A histidine stands out at this site: it lies in a helix of the target, next to a proline, and in the starting model a binder phenylalanine packed against both. The target was an HD domain-containing protein from bacteria, and the binder was a 77-residue helical minibinder. Every structure and binding outcome below was computed; none was measured at the bench.

Target sequence: MGLVGRLPHLARRFFGSLRPGGPSPDATGWAERHLLPGEVELWRRLSNPDRRHLVGVARRAVERLGDPDRPVVAAALLHDVGKVDCGLRTPGRVVATLVIAGSSPGRLEGWAGSGGVRGRIGRYFCHPEAGAVLLEAAGSDPFTVAWAREHQMPFGEWTVDRRLGEALAASDG

Starting binder: MSKAQRRERRFLYFKYKDLKEAIKVVEAAIEYFENEEKKTKDSKEKKEIKKLLKLLRKALKLLKAFKKKTEEEMKKV

Co-folded model of the target and the binder:
């Protein structure tokens, strides 16, 4: 078994050394209580590492904002939901990041409909819009939909309330 | 701000956030494998870990270079 075969084993060992599974049952219960039935369905399609990260974002957002409305908490939990369809796990997302950094937005958008690695990278680049479409279909509040669409944009592009967007962005960072 | 400037700012911001996340992941992987290299007694596995660390350090260097370039470009827009 050559170098290529051994690198996946080492990558699996690193990711296996991280906390296994998703958020705790209590954290999951807390998160899902803020989600509509269609939103819970989408939430459960996210990977375990993604869900753990997003619970953290949501808890920090609640701490920053005090007692924000349900759609704001849902926005924190669901802003990355478009990633469920991209087909990239964490190592692949690092590769995608390097490709995106050397590419143009037009090229990347054109890739989203393609098969193979290019398609996966294009869909990863387009995940904010893909997530917004999924959330709209799930019946999400307009704020939740807007934040999924806008979370990778600078504040000057936001339609969401600036104070809320700033808290959400800071919680994600 | 023109339409072209707005589009460029959006793309630069996307890249900046994406690069920050990737750097964190790669830094965590390097730390993990540096510790594994110390713990591993099998010389063959130790050699494999060293090869992976070399690749990860190259990736980190590239990621940081892209982040710096992106930051500089954001100042112009």
């Amino acid at each position: 078994m050559g170098l290529v075969g051994r690198l996946p084993h080492l990558a699996r060992r690193f990711f296996g050394s991280l906390r296994p599974g998703g958020p705790s049952p209590d954290a999951t219960g807390w998160a899902e209580r803020h989600l509509l039935p269609g939103e819970v369905e989408l939430w459960r399609r996210l990977s375990n590492p993604d869900r753990r990260h997003l619970v953290g974002v949501a808890r920090r957002a609640v701490e920053r904002l005090g007692d924000p409305d349900r759609p704001v908490v849902a926005a924190a939990l669901l802003h990355d939901v478009g990633k469920v369809d991209c087909g990239l796990r964490t190592p692949g997302r690092v590769v995608a990041t390097l490709v995106i950094a050397g590419s143009s937005p037009g090229r990347l958008e054109g890739w989203a409909g393609s098969g193979g690695v290019r398609g996966r990278i294009g869909r990863y680049f387009c995940h904010p819009e893909a997530g917004a479409v999924l959330l709209e279909a799930a019946g999400s509040d307009p704020f939740t939909v807007a934040w999924a669409r806008e979370h990778q944009m600078p504040f000057g592009e936001w339609t969401v309330d600036r104070r809320l967007g700033e808290a959400l962005a800071a919680s994600d960072g | 701000m023109s339409k072209a400037q707005r589009r460029e700012r959006r793309f630069l911001y996307f890249k900046y956030k994406d690069l920050k996340e990737a750097i964190k992941v790669v830094e965590a992987a390097i730390e993990y494998f540096e510790n594994e290299e110390k713990k591993t007694k099998d010389s063959k596995e130790k050699k494999e870990i060293k090869k992976l660390l070399k690749l990860l350090r190259k990736a980190l260097k590239l990621l940081k270079a892209f982040k710096k370039k992106t930051e500089e470009e954001m100042k112009k827009v």

That histidine was target His127, and its partner was binder Phe14. Helix 1 of the binder supplied most of the interface. Phe11 and Phe14 packed among target Ile100, Phe125 and their neighbors, Asp18 hydrogen-bonded to target Thr97 and Tyr124, and Arg10 formed a salt bridge with target Glu157. Helix 2 added Leu62, Leu63 and Phe66 against target Leu98. Each variant below was compared with the best design so far, the parent.

### Variant 1

Arg9Tyr, Ala22Val and Ala28Arg were made together on helix 1. If tested, this variant should come out far behind the parent, by prediction. In the parent, Arg9 packed on target Pro154, Ala22 on target Thr97, and Ala28 lay just within reach of target Phe14. The model found no reliable placement for the variant, so no new contacts could be read and no single substitution could be blamed. The parent was kept.

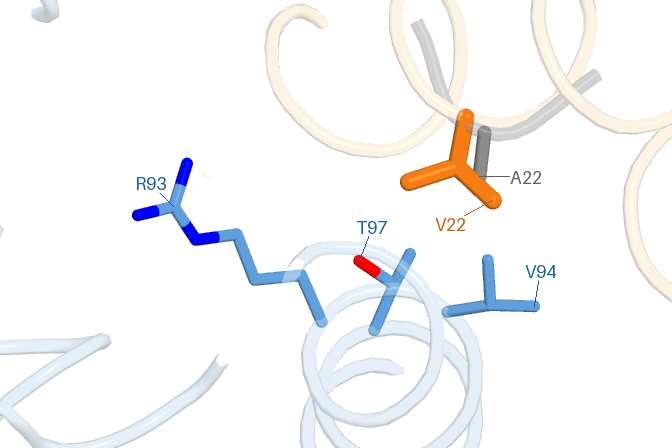
Ala22Val, with target Arg93, Val94 and Thr97: old side chain gray, new one orange, target residues blue. The close-ups each come from a single predicted structure, whose polar contacts are dashed; a bond that most other predictions lack is treated as absent in the text.

### Variant 2

Arg10Asn, Tyr13Trp and Leu19Tyr also fell on helix 1. Following them, the binder was predicted to bind about as tightly as the parent. Asn10 still packed on target Glu157 but lost the salt bridge. Trp13 kept target Met153 and Pro154, gave up Gln152, and hydrogen-bonded to the backbone of Met153. Tyr19 held Thr97 and added Ala101. The losses and gains may have offset one another. The parent stayed.

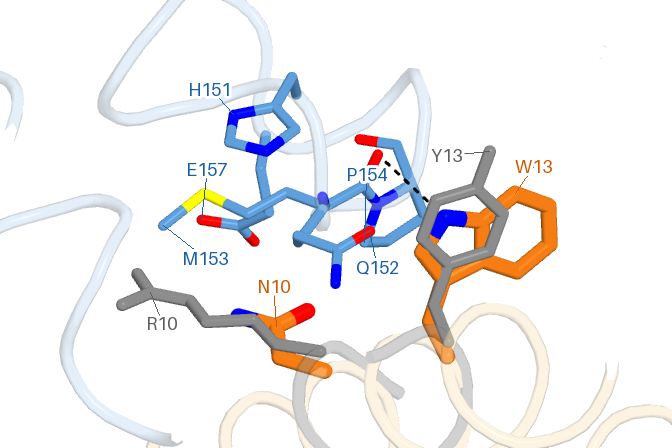
Arg10Asn and Tyr13Trp, with target His151, Gln152, Met153, Pro154 and Glu157.

### Variant 3

Phe14Tyr and Ala28Ser on helix 1 were joined by Lys44Arg on helix 2. Taken together, they may well bind the target far less tightly than the parent, according to the model. Phe14 had packed on target Ile100, Phe125, His127, Pro128 and Gln152; Ala28 and Lys44 had been peripheral. No dependable pose emerged. An added hydroxyl in a largely nonpolar pocket is a plausible cause, though the three substitutions were not separated. The parent was retained.

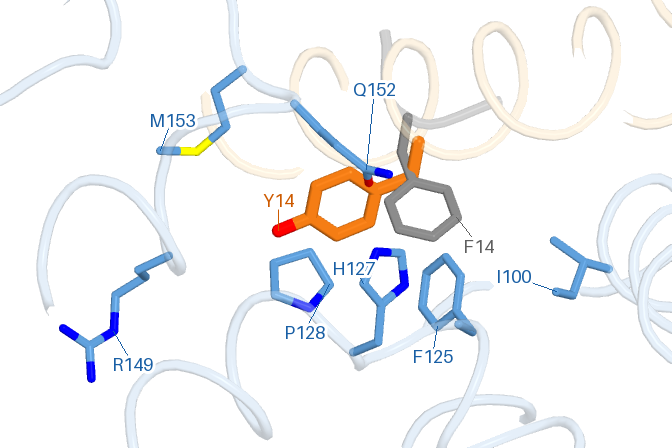
Phe14Tyr, with target Ile100, Phe125, His127, Pro128, Arg149, Gln152 and Met153.

### Variant 4

Arg7His and Glu36Asp were both on helix 1. The variant engaged the target less strongly than the parent in the prediction. His7 packed on target Pro105, where Arg7 had made only slight contact with Pro105 and Gly106. Asp36 preserved the salt bridge that Glu36 made with target Arg13. These contacts did not account for the drop. The parent was unchanged.

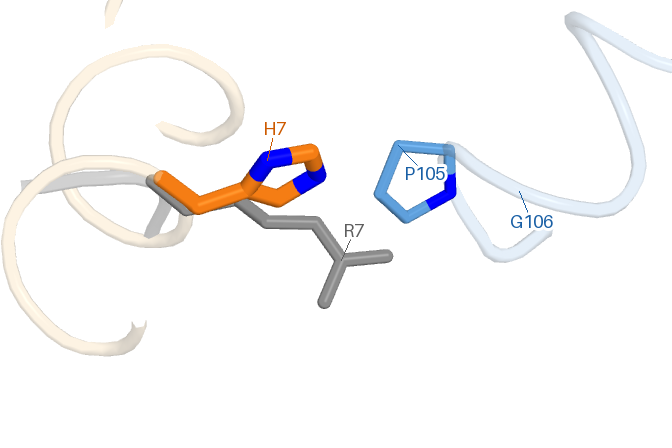
Arg7His, with target Pro105 and Gly106.

### Variant 5

Glu36Arg, on helix 1, was paired with Glu48Ala, on helix 2. If tested, the pair should come out ahead of the parent, by prediction. Arg36 gave up the salt bridge with target Arg13 and sat near its like charge, while Tyr32 also lost its packing there. Ala48 replaced a glutamate packed on target Arg6 with light contact to Leu3, Arg6, Leu7 and Leu10. A small nonpolar side chain probably suited those leucines, but the contacts gave no clear reason for the gain. Both substitutions were carried forward.

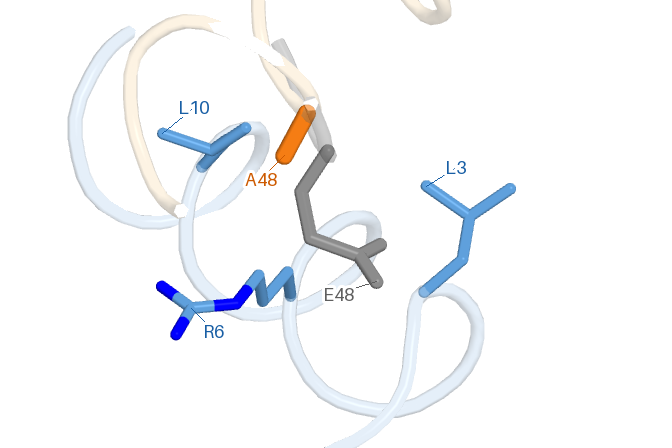
Glu48Ala, with target Leu3, Arg6 and Leu10.

### Variant 6

Lys44Leu and Phe66Glu were placed on helix 2. Following them, the binder was predicted to bind less tightly than the parent. Leu44 still packed on target Arg6, as Lys44 had. Glu66 kept target Ala101 but lost Leu98, which Phe66 had covered. Swapping an aromatic ring for a charge beside a leucine probably hurt, though Lys44Leu was present too. The parent stayed.

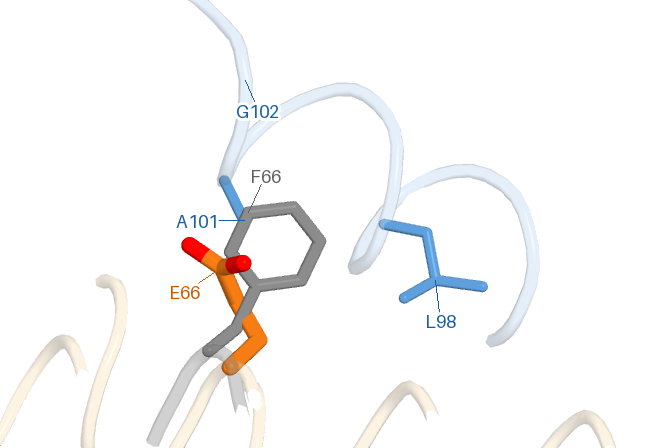
Phe66Glu, with target Leu98, Ala101 and Gly102.

### Variant 7

Tyr13Trp and Lys17Tyr sat one turn apart on helix 1. Taken together, they may well bind the target more tightly than the parent, the model suggested. Trp13 kept target Met153 and Pro154 but not Gln152. Tyr17 packed on Gln152, without the hydrogen bond Lys17 had made to the backbone of His151. Arg9 gained packing on Pro154, and the backbone of Phe14 gained hydrogen bonding to Gln152. Larger aromatic surface may have helped along this loop. Both substitutions joined the parent.

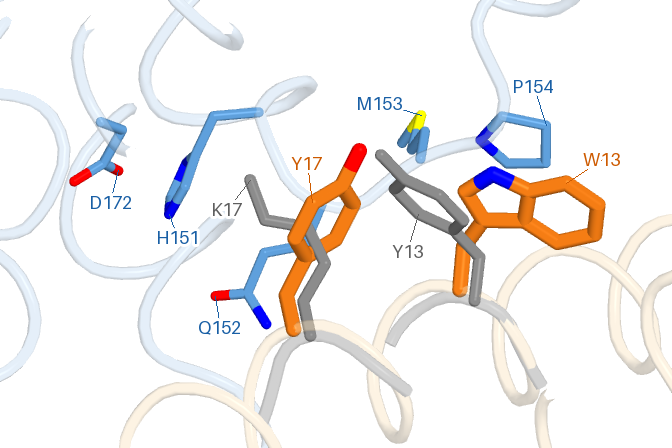
Tyr13Trp and Lys17Tyr, with target His151, Gln152, Met153, Pro154 and Asp172.

### Variant 8

Arg9Lys and Asp18Tyr were made on helix 1. The variant engaged the target far less strongly than the parent in the prediction. Lys9 held target Pro154 but lost the salt bridge with Glu157. Asp18 had hydrogen-bonded to Thr97 and Tyr124; Tyr18 touched more residues, including His127 and Gln152, and hydrogen-bonded to His127. Meanwhile Phe11 lost Ile100, and Phe14 lost Ile100 and His127. The bulkier Tyr18 may have crowded out those phenylalanine contacts. The parent was kept.

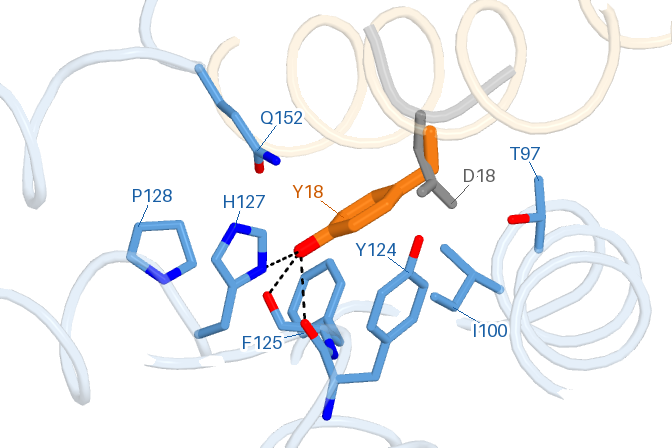
Asp18Tyr, with target Thr97, Ile100, Tyr124, Phe125, His127, Pro128 and Gln152.

### Variant 9

Tyr17Lys and Tyr32Glu were both on helix 1. If tested, they should come out about level with the parent, by prediction. Lys17 still packed on target Gln152 and hydrogen-bonded to the backbone of His151, but the Phe14 backbone lost its hydrogen bonding to Gln152. Glu32 traded target Phe14 for Leu18, and Arg36 gained hydrogen bonds to Ser17. Gains and losses seemed to balance. The parent stayed.

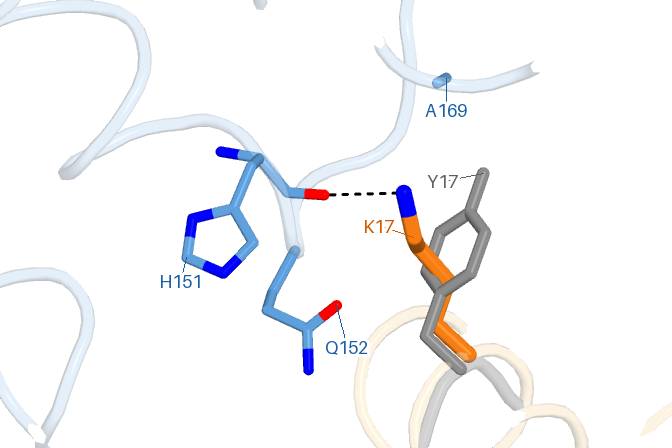
Tyr17Lys, with target His151, Gln152 and Ala169.

### Variant 10

Arg6Gly, near the start of helix 1, accompanied Asp18Glu, farther along it. Following them, the binder was predicted to bind about as tightly as the parent. Gly6 retained only a faint contact with target Glu157. Glu18 kept the hydrogen bond to Tyr124 and gained one to Gln152, but lost Thr97. Keeping an acid at 18 probably preserved much of its polar role. The parent was unchanged.

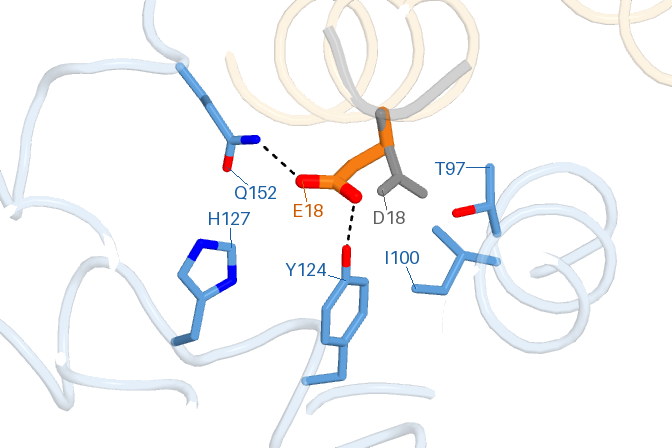
Asp18Glu, with target Thr97, Ile100, Tyr124, His127 and Gln152.

### Variant 11

Trp13Tyr and Tyr17Lys on helix 1 came with Thr40Val in the loop. Taken together, they may well bind the target less tightly than the parent, by the model's estimate. Tyr13 regained target Gln152 beside Met153 and Pro154. Lys17 hydrogen-bonded to the backbone of His151 and formed a salt bridge with Asp172. Position 40 had no steady target contact before or after. Phe14 lost its backbone hydrogen bonding to Gln152, which may have contributed. The parent was retained.

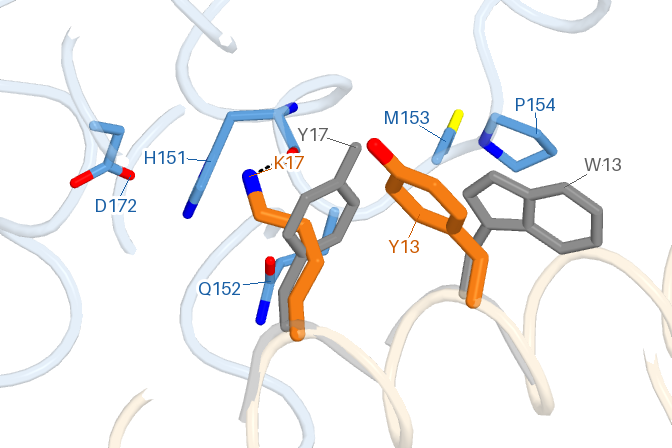
Trp13Tyr and Tyr17Lys, with target His151, Gln152, Met153, Pro154 and Asp172.

### Variant 12

Phe14Tyr on helix 1 was combined with Glu45Arg and Leu63Lys on helix 2. The variant engaged the target far less strongly than the parent in the prediction. Phe14 had filled the pocket around target His127, Leu63 had packed on Leu98, and Glu45 had lain at the edge. The model gave no trustworthy placement. Polarity added at 14 and charge at 63 are both plausible causes. The parent stayed.

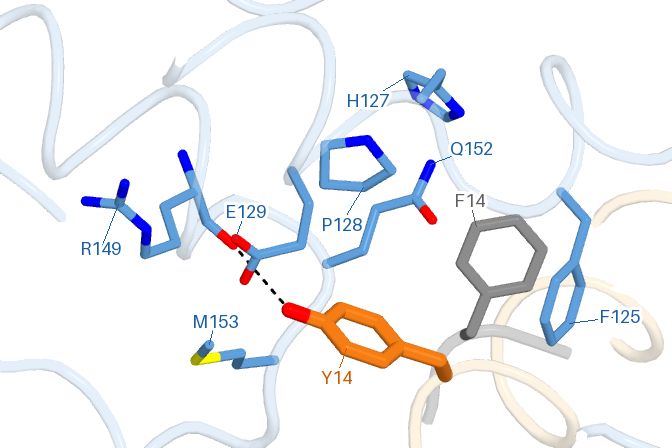
Phe14Tyr, with target Phe125, His127, Pro128, Glu129, Arg149, Gln152 and Met153.

### Variant 13

Phe33Tyr, on helix 1, was paired with Phe66Tyr, on helix 2. If tested, the pair should come out about level with the parent, by prediction. Tyr33 still packed on target Phe14, and Tyr66 on Leu98, Ala101 and Gly102. Retaining both aromatic rings likely explains the small effect. The parent was kept.

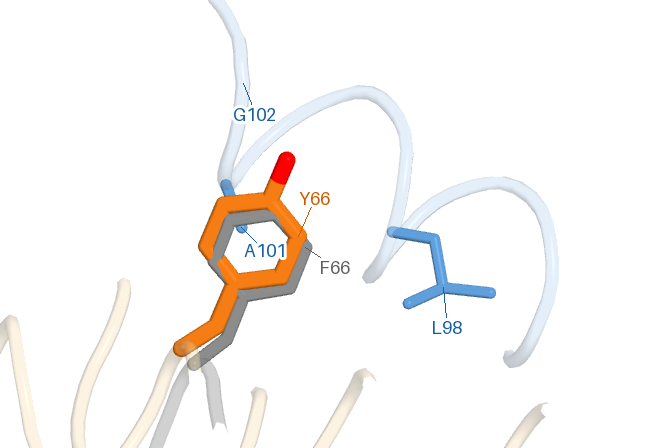
Phe66Tyr, with target Leu98, Ala101 and Gly102.

### Variant 14

Phe33Leu on helix 1 was joined by Ala59Val and Lys68Ala on helix 2. Following them, the binder was predicted to bind more tightly than the parent. Leu33 lost the packing on target Phe14, Val59 brushed Val94 as well as Leu98, and position 68 had no steady target contact either way. Val25 also let go of Val94. The contacts did not explain the gain. All three substitutions were carried forward.

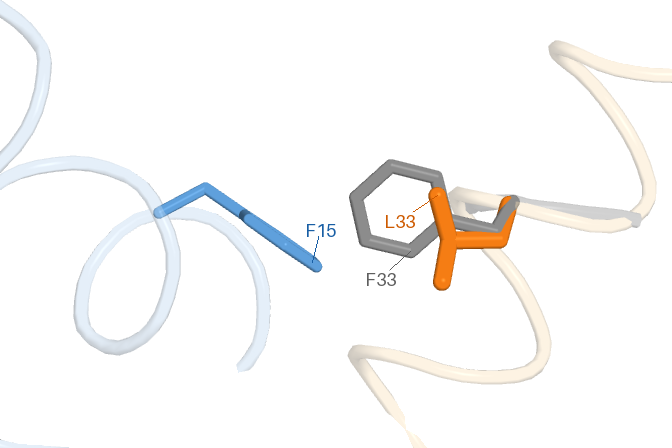
Phe33Leu, with target Phe15 and the old binder laid onto the new pose.

### Variant 15

Glu31Ala and Tyr32Val were neighbors on helix 1. Taken together, they may well bind the target about as tightly as the parent, the model indicated. Neither position had a steady target contact before or after, which fits the small effect. The parent was unchanged.

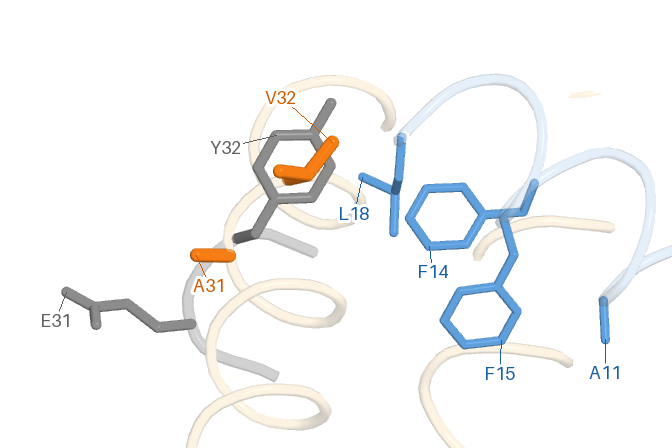
Glu31Ala and Tyr32Val, with target Ala11, Phe14, Phe15 and Leu18.

### Variant 16

Arg10Asp and Tyr32Lys were both on helix 1. The variant engaged the target less strongly than the parent in the prediction. Arg10 had packed on target Met153 and Glu157 and formed a salt bridge with Glu157; Asp10 put like charge near that glutamate. Trp13 lost Met153, while Lys32 gained Leu18. The reversed charge at 10 was a likely contributor. The parent stayed.

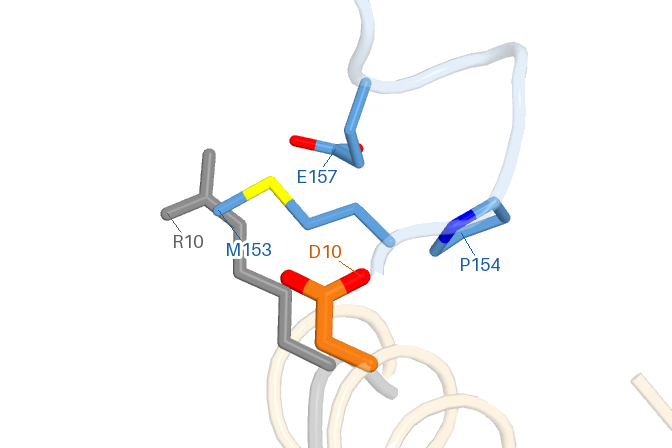
Arg10Asp, with target Met153, Pro154 and Glu157.

### Variant 17

Ala22Thr and Leu33Phe were made on helix 1. If tested, they should come out about level with the parent, by prediction. Thr22 kept target Thr97, added Val94 and hydrogen-bonded to Thr97. Phe33 restored packing on target Phe14. Why these extra contacts brought no predicted gain was unclear. The parent was kept.

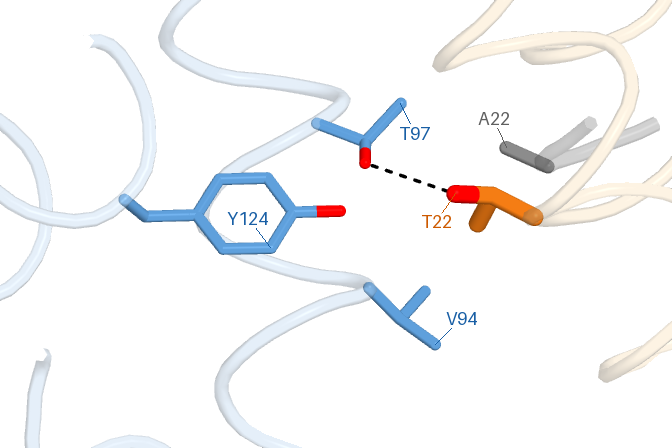
Ala22Thr, with target Val94, Thr97 and Tyr124.

### The final design

The best design was variant 14, predicted to bind far more tightly than the starting binder. It carried Tyr13Trp, Lys17Tyr, Phe33Leu, Glu36Arg, Glu48Ala, Ala59Val and Lys68Ala.

Final binder: MSKAQRRERRFLWFKYYDLKEAIKVVEAAIEYLENREKKTKDSKEKKAIKKLLKLLRKVLKLLKAFKAKTEEEMKKV

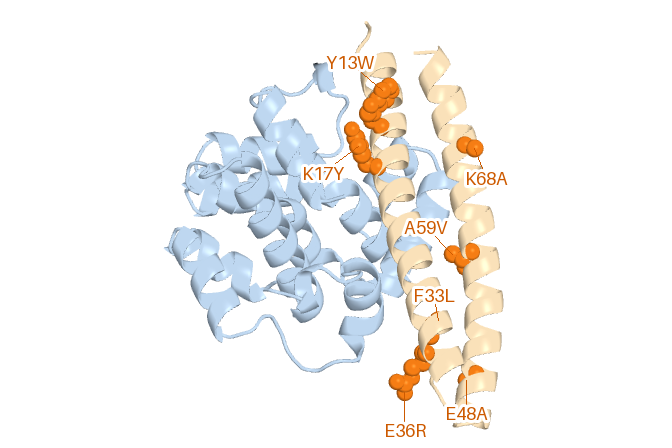
The whole final complex, target pale blue and binder pale orange, with side chains that differ from the start as orange spheres.

### What this target wants from a binder

The predictions favor a nonpolar aromatic at binder position 14, facing target Ile100, Phe125, His127 and Pro128. Phe14Tyr appeared in two variants that fell far behind, though never alone. At 18 they favor a compact acid near target Thr97 and Tyr124: glutamate was tolerated, whereas tyrosine came with a large loss, alongside Arg9Lys.

Beside target Glu157, position 10 appears best kept free of negative charge. Arginine formed a salt bridge there and asparagine held level in its combination, but aspartate accompanied a loss. Along target Gln152, Met153 and Pro154, tryptophan at 13 with tyrosine at 17 was favored as a pair. Lysine at 17 held level when Trp13 stayed, so the pair's benefit cannot be assigned to Tyr17 alone.

On helix 2, position 66 seems to want an aromatic ring against target Leu98 and Ala101; tyrosine was tolerated, while glutamate came with a loss. Positions 33, 36, 48, 59 and 68 changed only in company, so their separate effects remain open. Extra contacts were also a poor guide by themselves: Asp18Tyr gained many and still came with a much weaker prediction.